# Nanobody mutations against a YraN family protein

The target is a YraN family protein from Coriobacteriia: MADDLKTGDRMARAAMTTEPMAKKIAERYLASRGYEILARDWRCGGESVDIVAKDGDVAVLVDVAAGGGELGGEFAEVEAAADRLVRAAELFCDRFDIERGACRIDCLRFRLRDRDHATIRHYIGAGGVEPAC

The starting nanobody, numbered sequentially along its chain: QVQLVESGGGSVQAGGSLRLSCAASGYSISTARMAWFRQAPGKGDERVAVITVFLSKTNYADSVKGRFTISQDNAKNTVYLQMNSLKPEDTALYYCASLPINSPALGYSNWGQGTQVTVSS

The predicted pose of the binder on its target:
Amino acid sequence: MADDLKTGDRMARAAMTTEPMAKKIAERYLASRGYEILARDWRCGGESVDIVAKDGDVAVLVDVAAGGGELGGEFAEVEAAADRLVRAAELFCDRFDIERGACRIDCLRFRLRDRDHATIRHYIGAGGVEPAC
Amino acid sequence: QVQLVESGGGSVQAGGSLRLSCAASGYSISTARMAWFRQAPGKGDERVAVITVFLSKTNYADSVKGRFTISQDNAKNTVYLQMNSLKPEDTALYYCASLPINSPALGYSNWGQGTQVTVSS
């Protein structure tokens, strides 16, 4: 349900106590949704991406962070995070000869409920994949 | 540690076929972009076929389109170049190259030593 591009007050994104745990949770979530994990901590040209995955024939660049608080603030934060990944998506597509439309930016925002459980919000296509002409 | 070893080169008459193999070790090709290049006498390097393995997306030089097919076998960690309807102008030293998804390199990060293909009239 990528759709609500929103700016507003920031939510605490990085207050997460264990970022490696967040990425493990994200990978398990994506795998449970049928995504194939292609790379972790992908870097190119000064850009970095937490997870690169495959959803069918679409390459997906995934930004992972702790979420929390009100959805309105989170939407704005997600939009900003996805905007930061636009160049990474361009570099990824150029490097692997992929049409930009076959590459997508998603954001995962999670909140730990306890050691073994998290609430996950998945923002599919958060990067406004379509052209900024 | 990462190695690419080509095989399958040789001599054939025009109209013949050959299949080249590029066996990778030290990493998995399943998340790589792999390519075949050739260097003909008196010419620069030409990229003849590319496969982005994790999306199974291929691309070919116009000079070989319809005659050459690049393919993969992830279980054998190997990429192939099936060359059909060979012409004397296909005579070249054929190399494979690799760009793993996590490579920091600007271009292809690993290269094979090449295998000679000679096509006689």

Every structure here, and every gain, loss or tie in binding, is a computational estimate rather than a measurement.

## The loops around target R95 and D97

Problem: Say what mutating the binder's N to F at position 59 and A to P at position 105 does to the interaction.

Solution: It is predicted to loosen greatly, so the starting nanobody remains the parent sequence. N59 in CDR2 hydrogen-bonds to target D97, and the backbone of A105 in CDR3 bonds to target R95. The candidate has no reliable docked structure. Phenylalanine lacks a polar group and proline lacks a backbone NH, so either could be responsible.

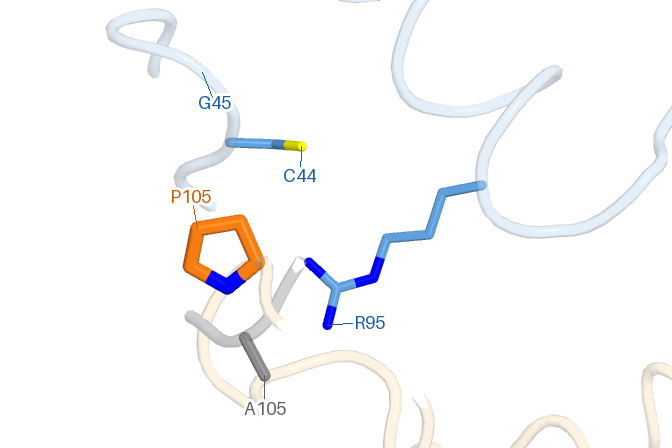
A to P at position 105 near target C44, G45 and R95, with the old side chain gray, the new one orange and target residues blue. Here and below, any dashes link polar atoms that lie close in one sampled model; a bond that most other predictions lack is treated as absent in the text.

Problem: Is a candidate with A to S at position 32 and V to T at position 53 worse at binding than the parent sequence?

Solution: No, it is predicted to be better, and it becomes the parent sequence. Neither position, in CDR1 and CDR2 respectively, touches the target consistently before or after, so contacts do not explain the gain.

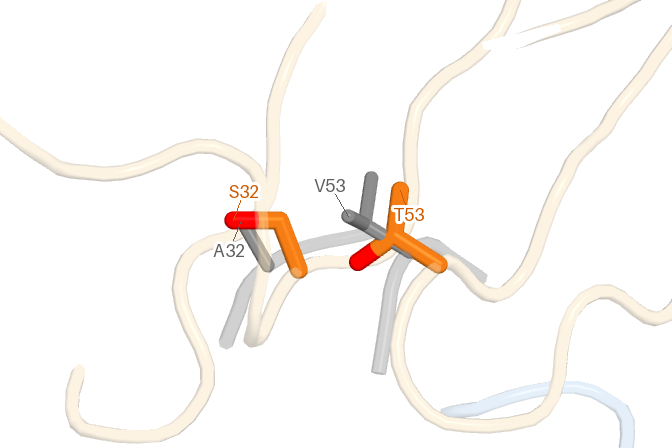
A to S at position 32 and V to T at position 53, with no target residue near enough to draw.

Problem: Would L to G at position 99 and P to E at position 104, both in CDR3, change binding?

Solution: Essentially not, in the prediction, and the parent sequence stays. L99 rests against target R95 and F96, which glycine only grazes. Position 104 trades a slight touch on target R95 for packing against target R43. Binder R33 gains contact with target R95, and binder R33 and R47 form salt bridges with target D97, perhaps offsetting the lost leucine.

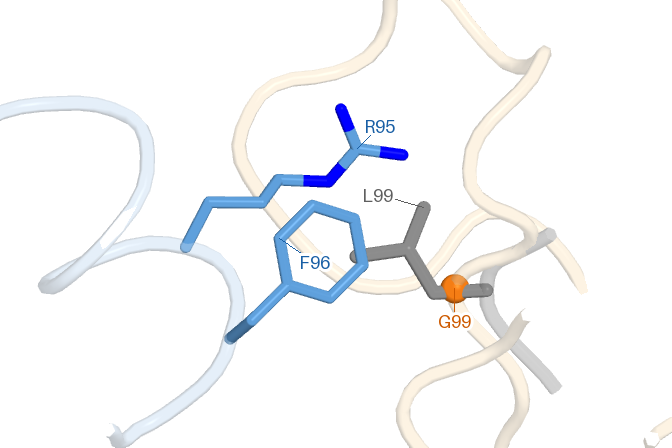
L to G at position 99, beside target R95 and F96.

Problem: For T to Q at position 52 with S to G at position 103, indicate the direction of any change in binding.

Solution: Steeply downward in the prediction, so both mutations are dropped. T52 in CDR2 hydrogen-bonds to the backbone of target F96 and lies against target I98, while the backbone of S103 in CDR3 bonds to target R95. The candidate cannot be placed with confidence. Glutamine may be too long for threonine's bond, or glycine may slacken CDR3.

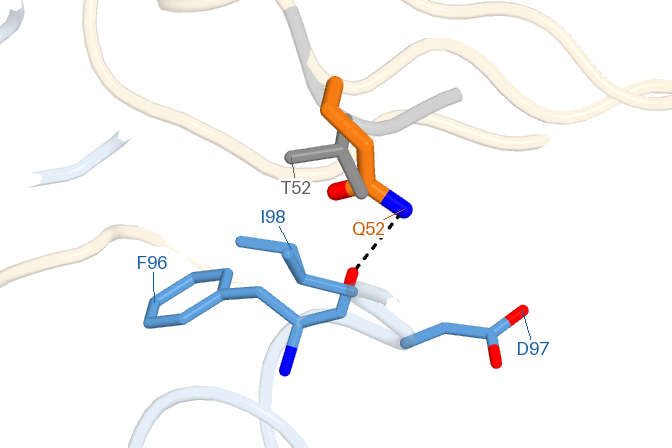
T to Q at position 52, beside target F96, D97 and I98.

## The hydrophobic patch and its rim

Problem: In short, what is the expected effect of F to W at position 54 and I to F at position 101?

Solution: They are expected to diminish binding sharply, and neither is kept. F54 in CDR2 covers target L38, F92, F96 and I98, and I101 in CDR3 covers target L38, A39, F92 and F96. Their backbones bond to target K54 and W42, respectively. No dependable complex emerges, possibly because larger side chains crowd this shared patch.

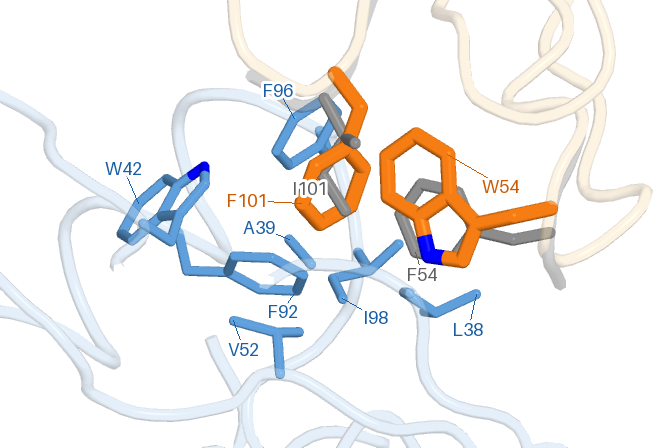
F to W at position 54 and I to F at position 101, near target L38, F92 and F96.

Problem: Say what S to Y at position 103 and L to T at position 106 do to the interaction.

Solution: Nothing notable is predicted, and the parent sequence stands. Y103 keeps serine's bond to target R95, plausibly because the binder's backbone makes it. Position 106 in CDR3 only brushes that arginine with either side chain.

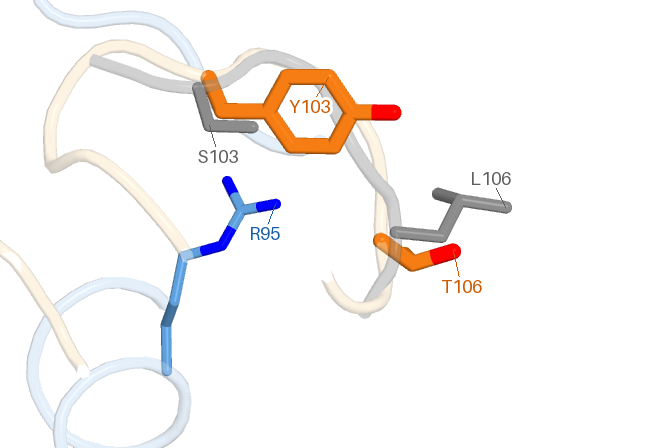
S to Y at position 103 and L to T at position 106, near target R95.

Problem: Is a candidate with R to Y at position 33 and P to S at position 104 worse at binding?

Solution: No, predicted binding improves, and both mutations enter the parent sequence. R33 in CDR1 bonds to the backbone of target R95 and leans on target F96. Y33 gives up that bond and lies against target F96 and D97. Position 104 still just skims target R95. An uncharged ring may suit F96, though the serine could also contribute.

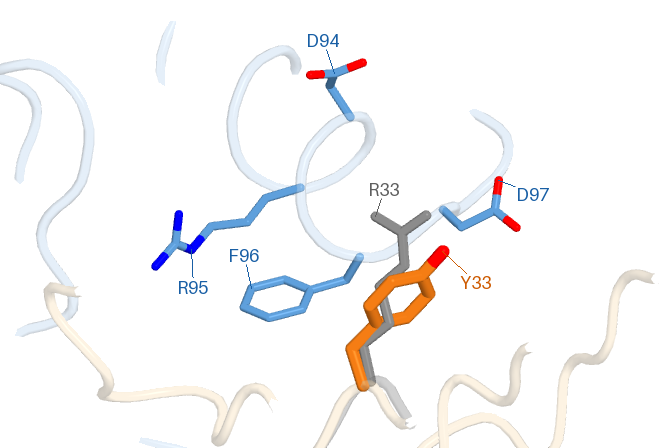
R to Y at position 33, beside target R95, F96 and D97.

Problem: Would F to L at position 54 and S to Q at position 103 leave the nanobody binding any differently?

Solution: Yes, far more weakly in the model, so neither is adopted. With no trustworthy placement, neither F54's hydrophobic contacts nor S103's bond to target R95 can be traced. Since position 103 tolerates tyrosine, suspicion leans toward leucine covering less of the patch than phenylalanine.

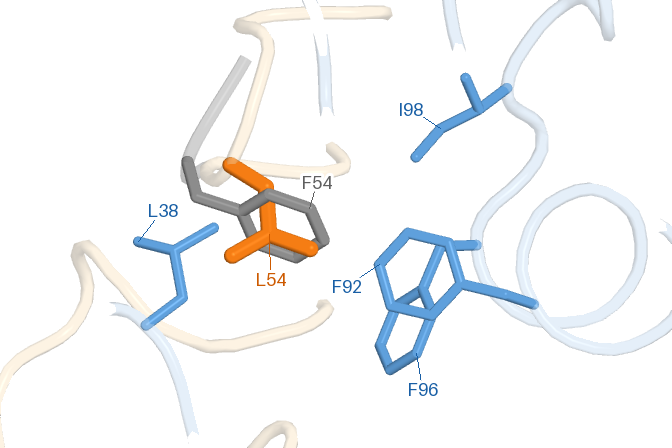
F to L at position 54, among target L38, F92, F96 and I98.

Problem: For I to V at position 101 with S to N at position 103, which way does binding move?

Solution: Predicted binding deteriorates greatly, and the parent sequence is retained. V101 still meets target L38, F92 and F96 but, one carbon smaller, loses target A39. The binder's backbone bonds to target W42 and R95 survive. A poorer hydrophobic fit is plausible, although so small a contact change hardly explains the size of the drop.

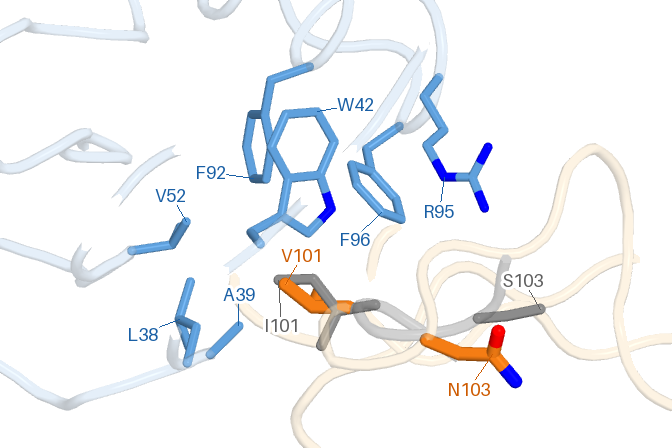
I to V at position 101 and S to N at position 103, near target L38, A39, W42 and R95.

Problem: Briefly, what effect is expected from Y to F at position 33 and I to D at position 101?

Solution: A large loss of binding is expected, and both are discarded. Y33 contacts target F96 and D97, and I101 occupies the hydrophobic patch, but the candidate finds no convincing binding position. Removing a hydroxyl seems milder than putting a charge against target L38, F92 and F96, so aspartate is the likelier cause.

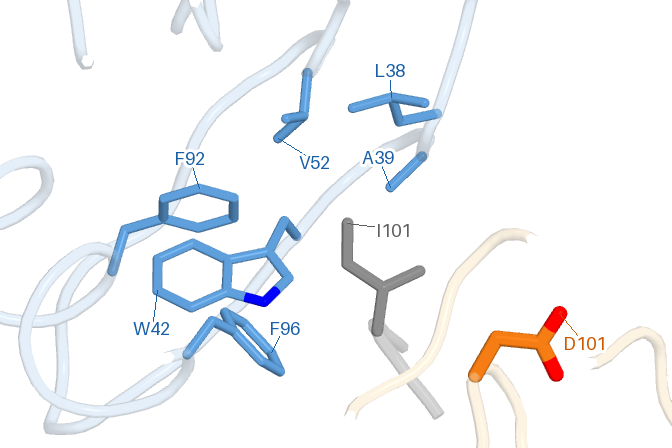
I to D at position 101, laid onto the parent sequence's pose near target L38, F92 and F96.

Problem: Say what F to V at position 54 and I to Y at position 101 do to the interaction.

Solution: They loosen it severely in the prediction, and the parent sequence is unchanged. Both original residues sit against target L38, F92 and F96, whereas the candidate's docking is uncertain. Valine may leave a gap, and tyrosine may not fit isoleucine's space.

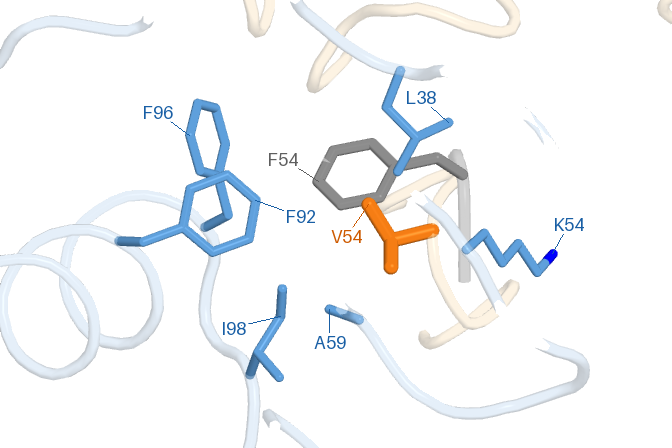
F to V at position 54, near target L38, F92, F96 and I98.

## The flanks near target D57, W42 and F96

Problem: Is a candidate with L to R at position 55 and S to T at position 103 worse at binding?

Solution: Yes, it is predicted to be much worse, and it is set aside. L55 in CDR2 nestles against target K54, D57 and I98. Arginine keeps the I98 contact and bonds to the backbone of D57, but no longer lies against K54, whose positive charge may repel it. T103 loses the bond to target R95 and only grazes that residue and target R43. Either loss could matter.

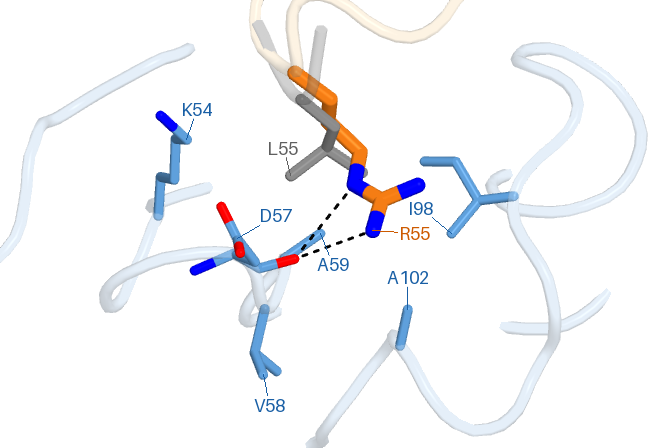
L to R at position 55, beside target K54, D57 and I98.

Problem: Would I to G at position 101 and N to I at position 102 alter binding?

Solution: Yes, modelled binding is far weaker, so neither is carried forward. N102 in CDR3 makes only glancing contact with target A39, R40 and W42, while I101 engages the patch. No credible complex forms, probably because glycine removes that side chain entirely, although I102 is not tested alone.

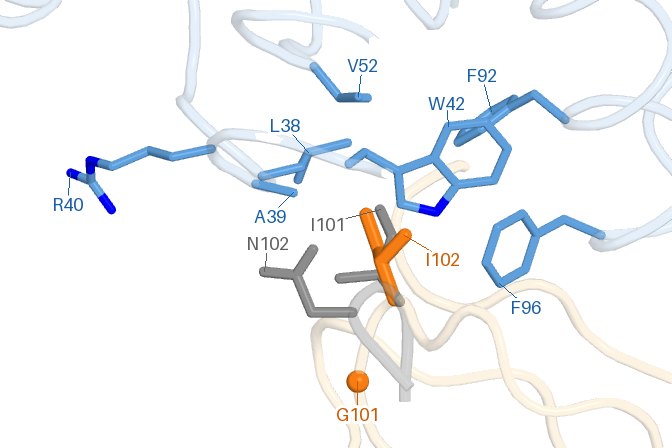
I to G at position 101 and N to I at position 102, near target L38, A39, R40 and W42.

Problem: For L to Y at position 55 with I to L at position 101, indicate the direction of any change in binding.

Solution: Sharply downward as computed, leaving the parent sequence in place. Y55 retains leucine's contacts and adds a bond to the backbone of target A59. L101 keeps target L38, A39 and F96 and the bond to W42, but loses F92. Elsewhere, binder N59 gains a bond to target D97, and binder T31 loses contact with target L38. Shape at position 101 may matter more than added hydrogen bonds, though tyrosine could share the blame.

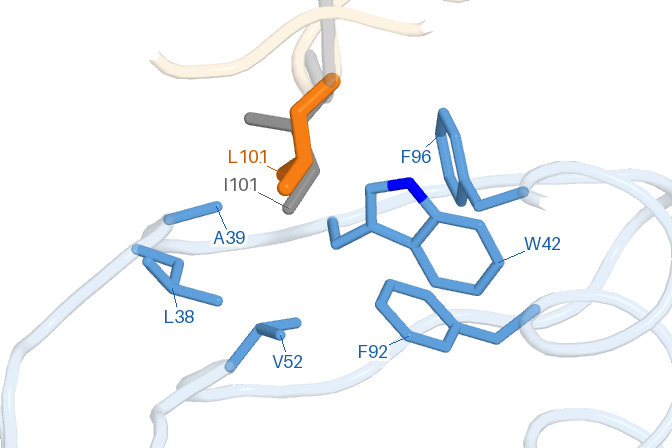
I to L at position 101, near target L38, A39, F92 and F96.

Problem: What is the expected effect of Y to L at position 33 and L to P at position 106?

Solution: They are expected to enhance binding, and both are kept. L33 stays against target F96 but releases target D97, which gains a salt bridge with the binder's framework R47. Binder T31 loses contact with target L38, and position 106 still only brushes target R95. The smaller leucine may give R47 access to D97, or proline may stiffen CDR3.

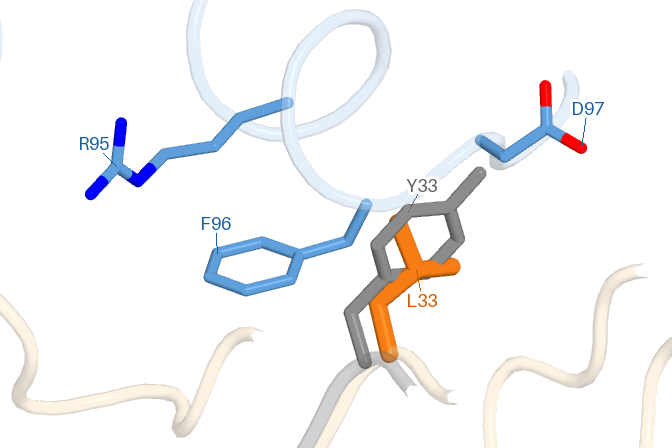
Y to L at position 33, beside target R95, F96 and D97.

## The whole interface

The best design is this last candidate: QVQLVESGGGSVQAGGSLRLSCAASGYSISTSLMAWFRQAPGKGDERVAVITTFLSKTNYADSVKGRFTISQDNAKNTVYLQMNSLKPEDTALYYCASLPINSSAPGYSNWGQGTQVTVSS

It carries A to S at position 32, R to L at position 33, V to T at position 53, P to S at position 104 and L to P at position 106. Its modelled interface is confident, and it is predicted to bind far better than the starting nanobody.

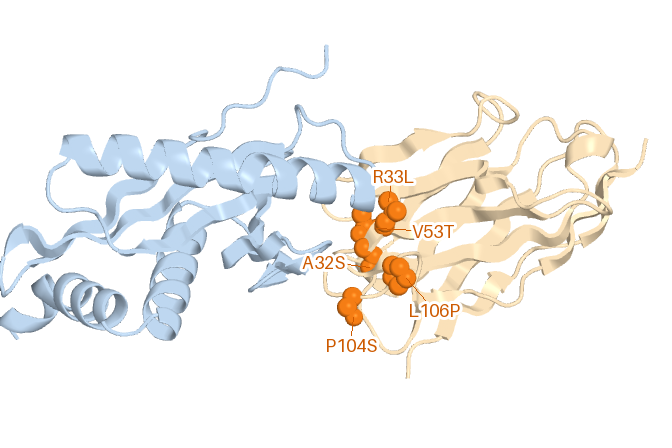
The final complex, with the target pale blue, the binder pale orange and side chains that differ from the start as orange spheres.

The predictions favor covering target L38, F92 and F96 with phenylalanine at binder position 54 and isoleucine at 101. Every candidate changing either fares far worse, though always with a second mutation. Around this core, they favor leucine at binder position 55 against target K54, D57 and I98, and an uncharged residue such as leucine at 33 against target F96. Binder L99 also meets F96 but appears more dispensable.

At the polar rim, the favored design has binder T52 bonding to the backbone of target F96, binder R47 and N59 pairing with target D97, and the backbone at binder positions 103 and 105 holding target R95. Gains come with mutations outside the core, at binder positions 32, 33, 53, 104 and 106. The predictions argue against resizing, reshaping or charging the core side chains, and against disturbing the backbone bonds to target R95.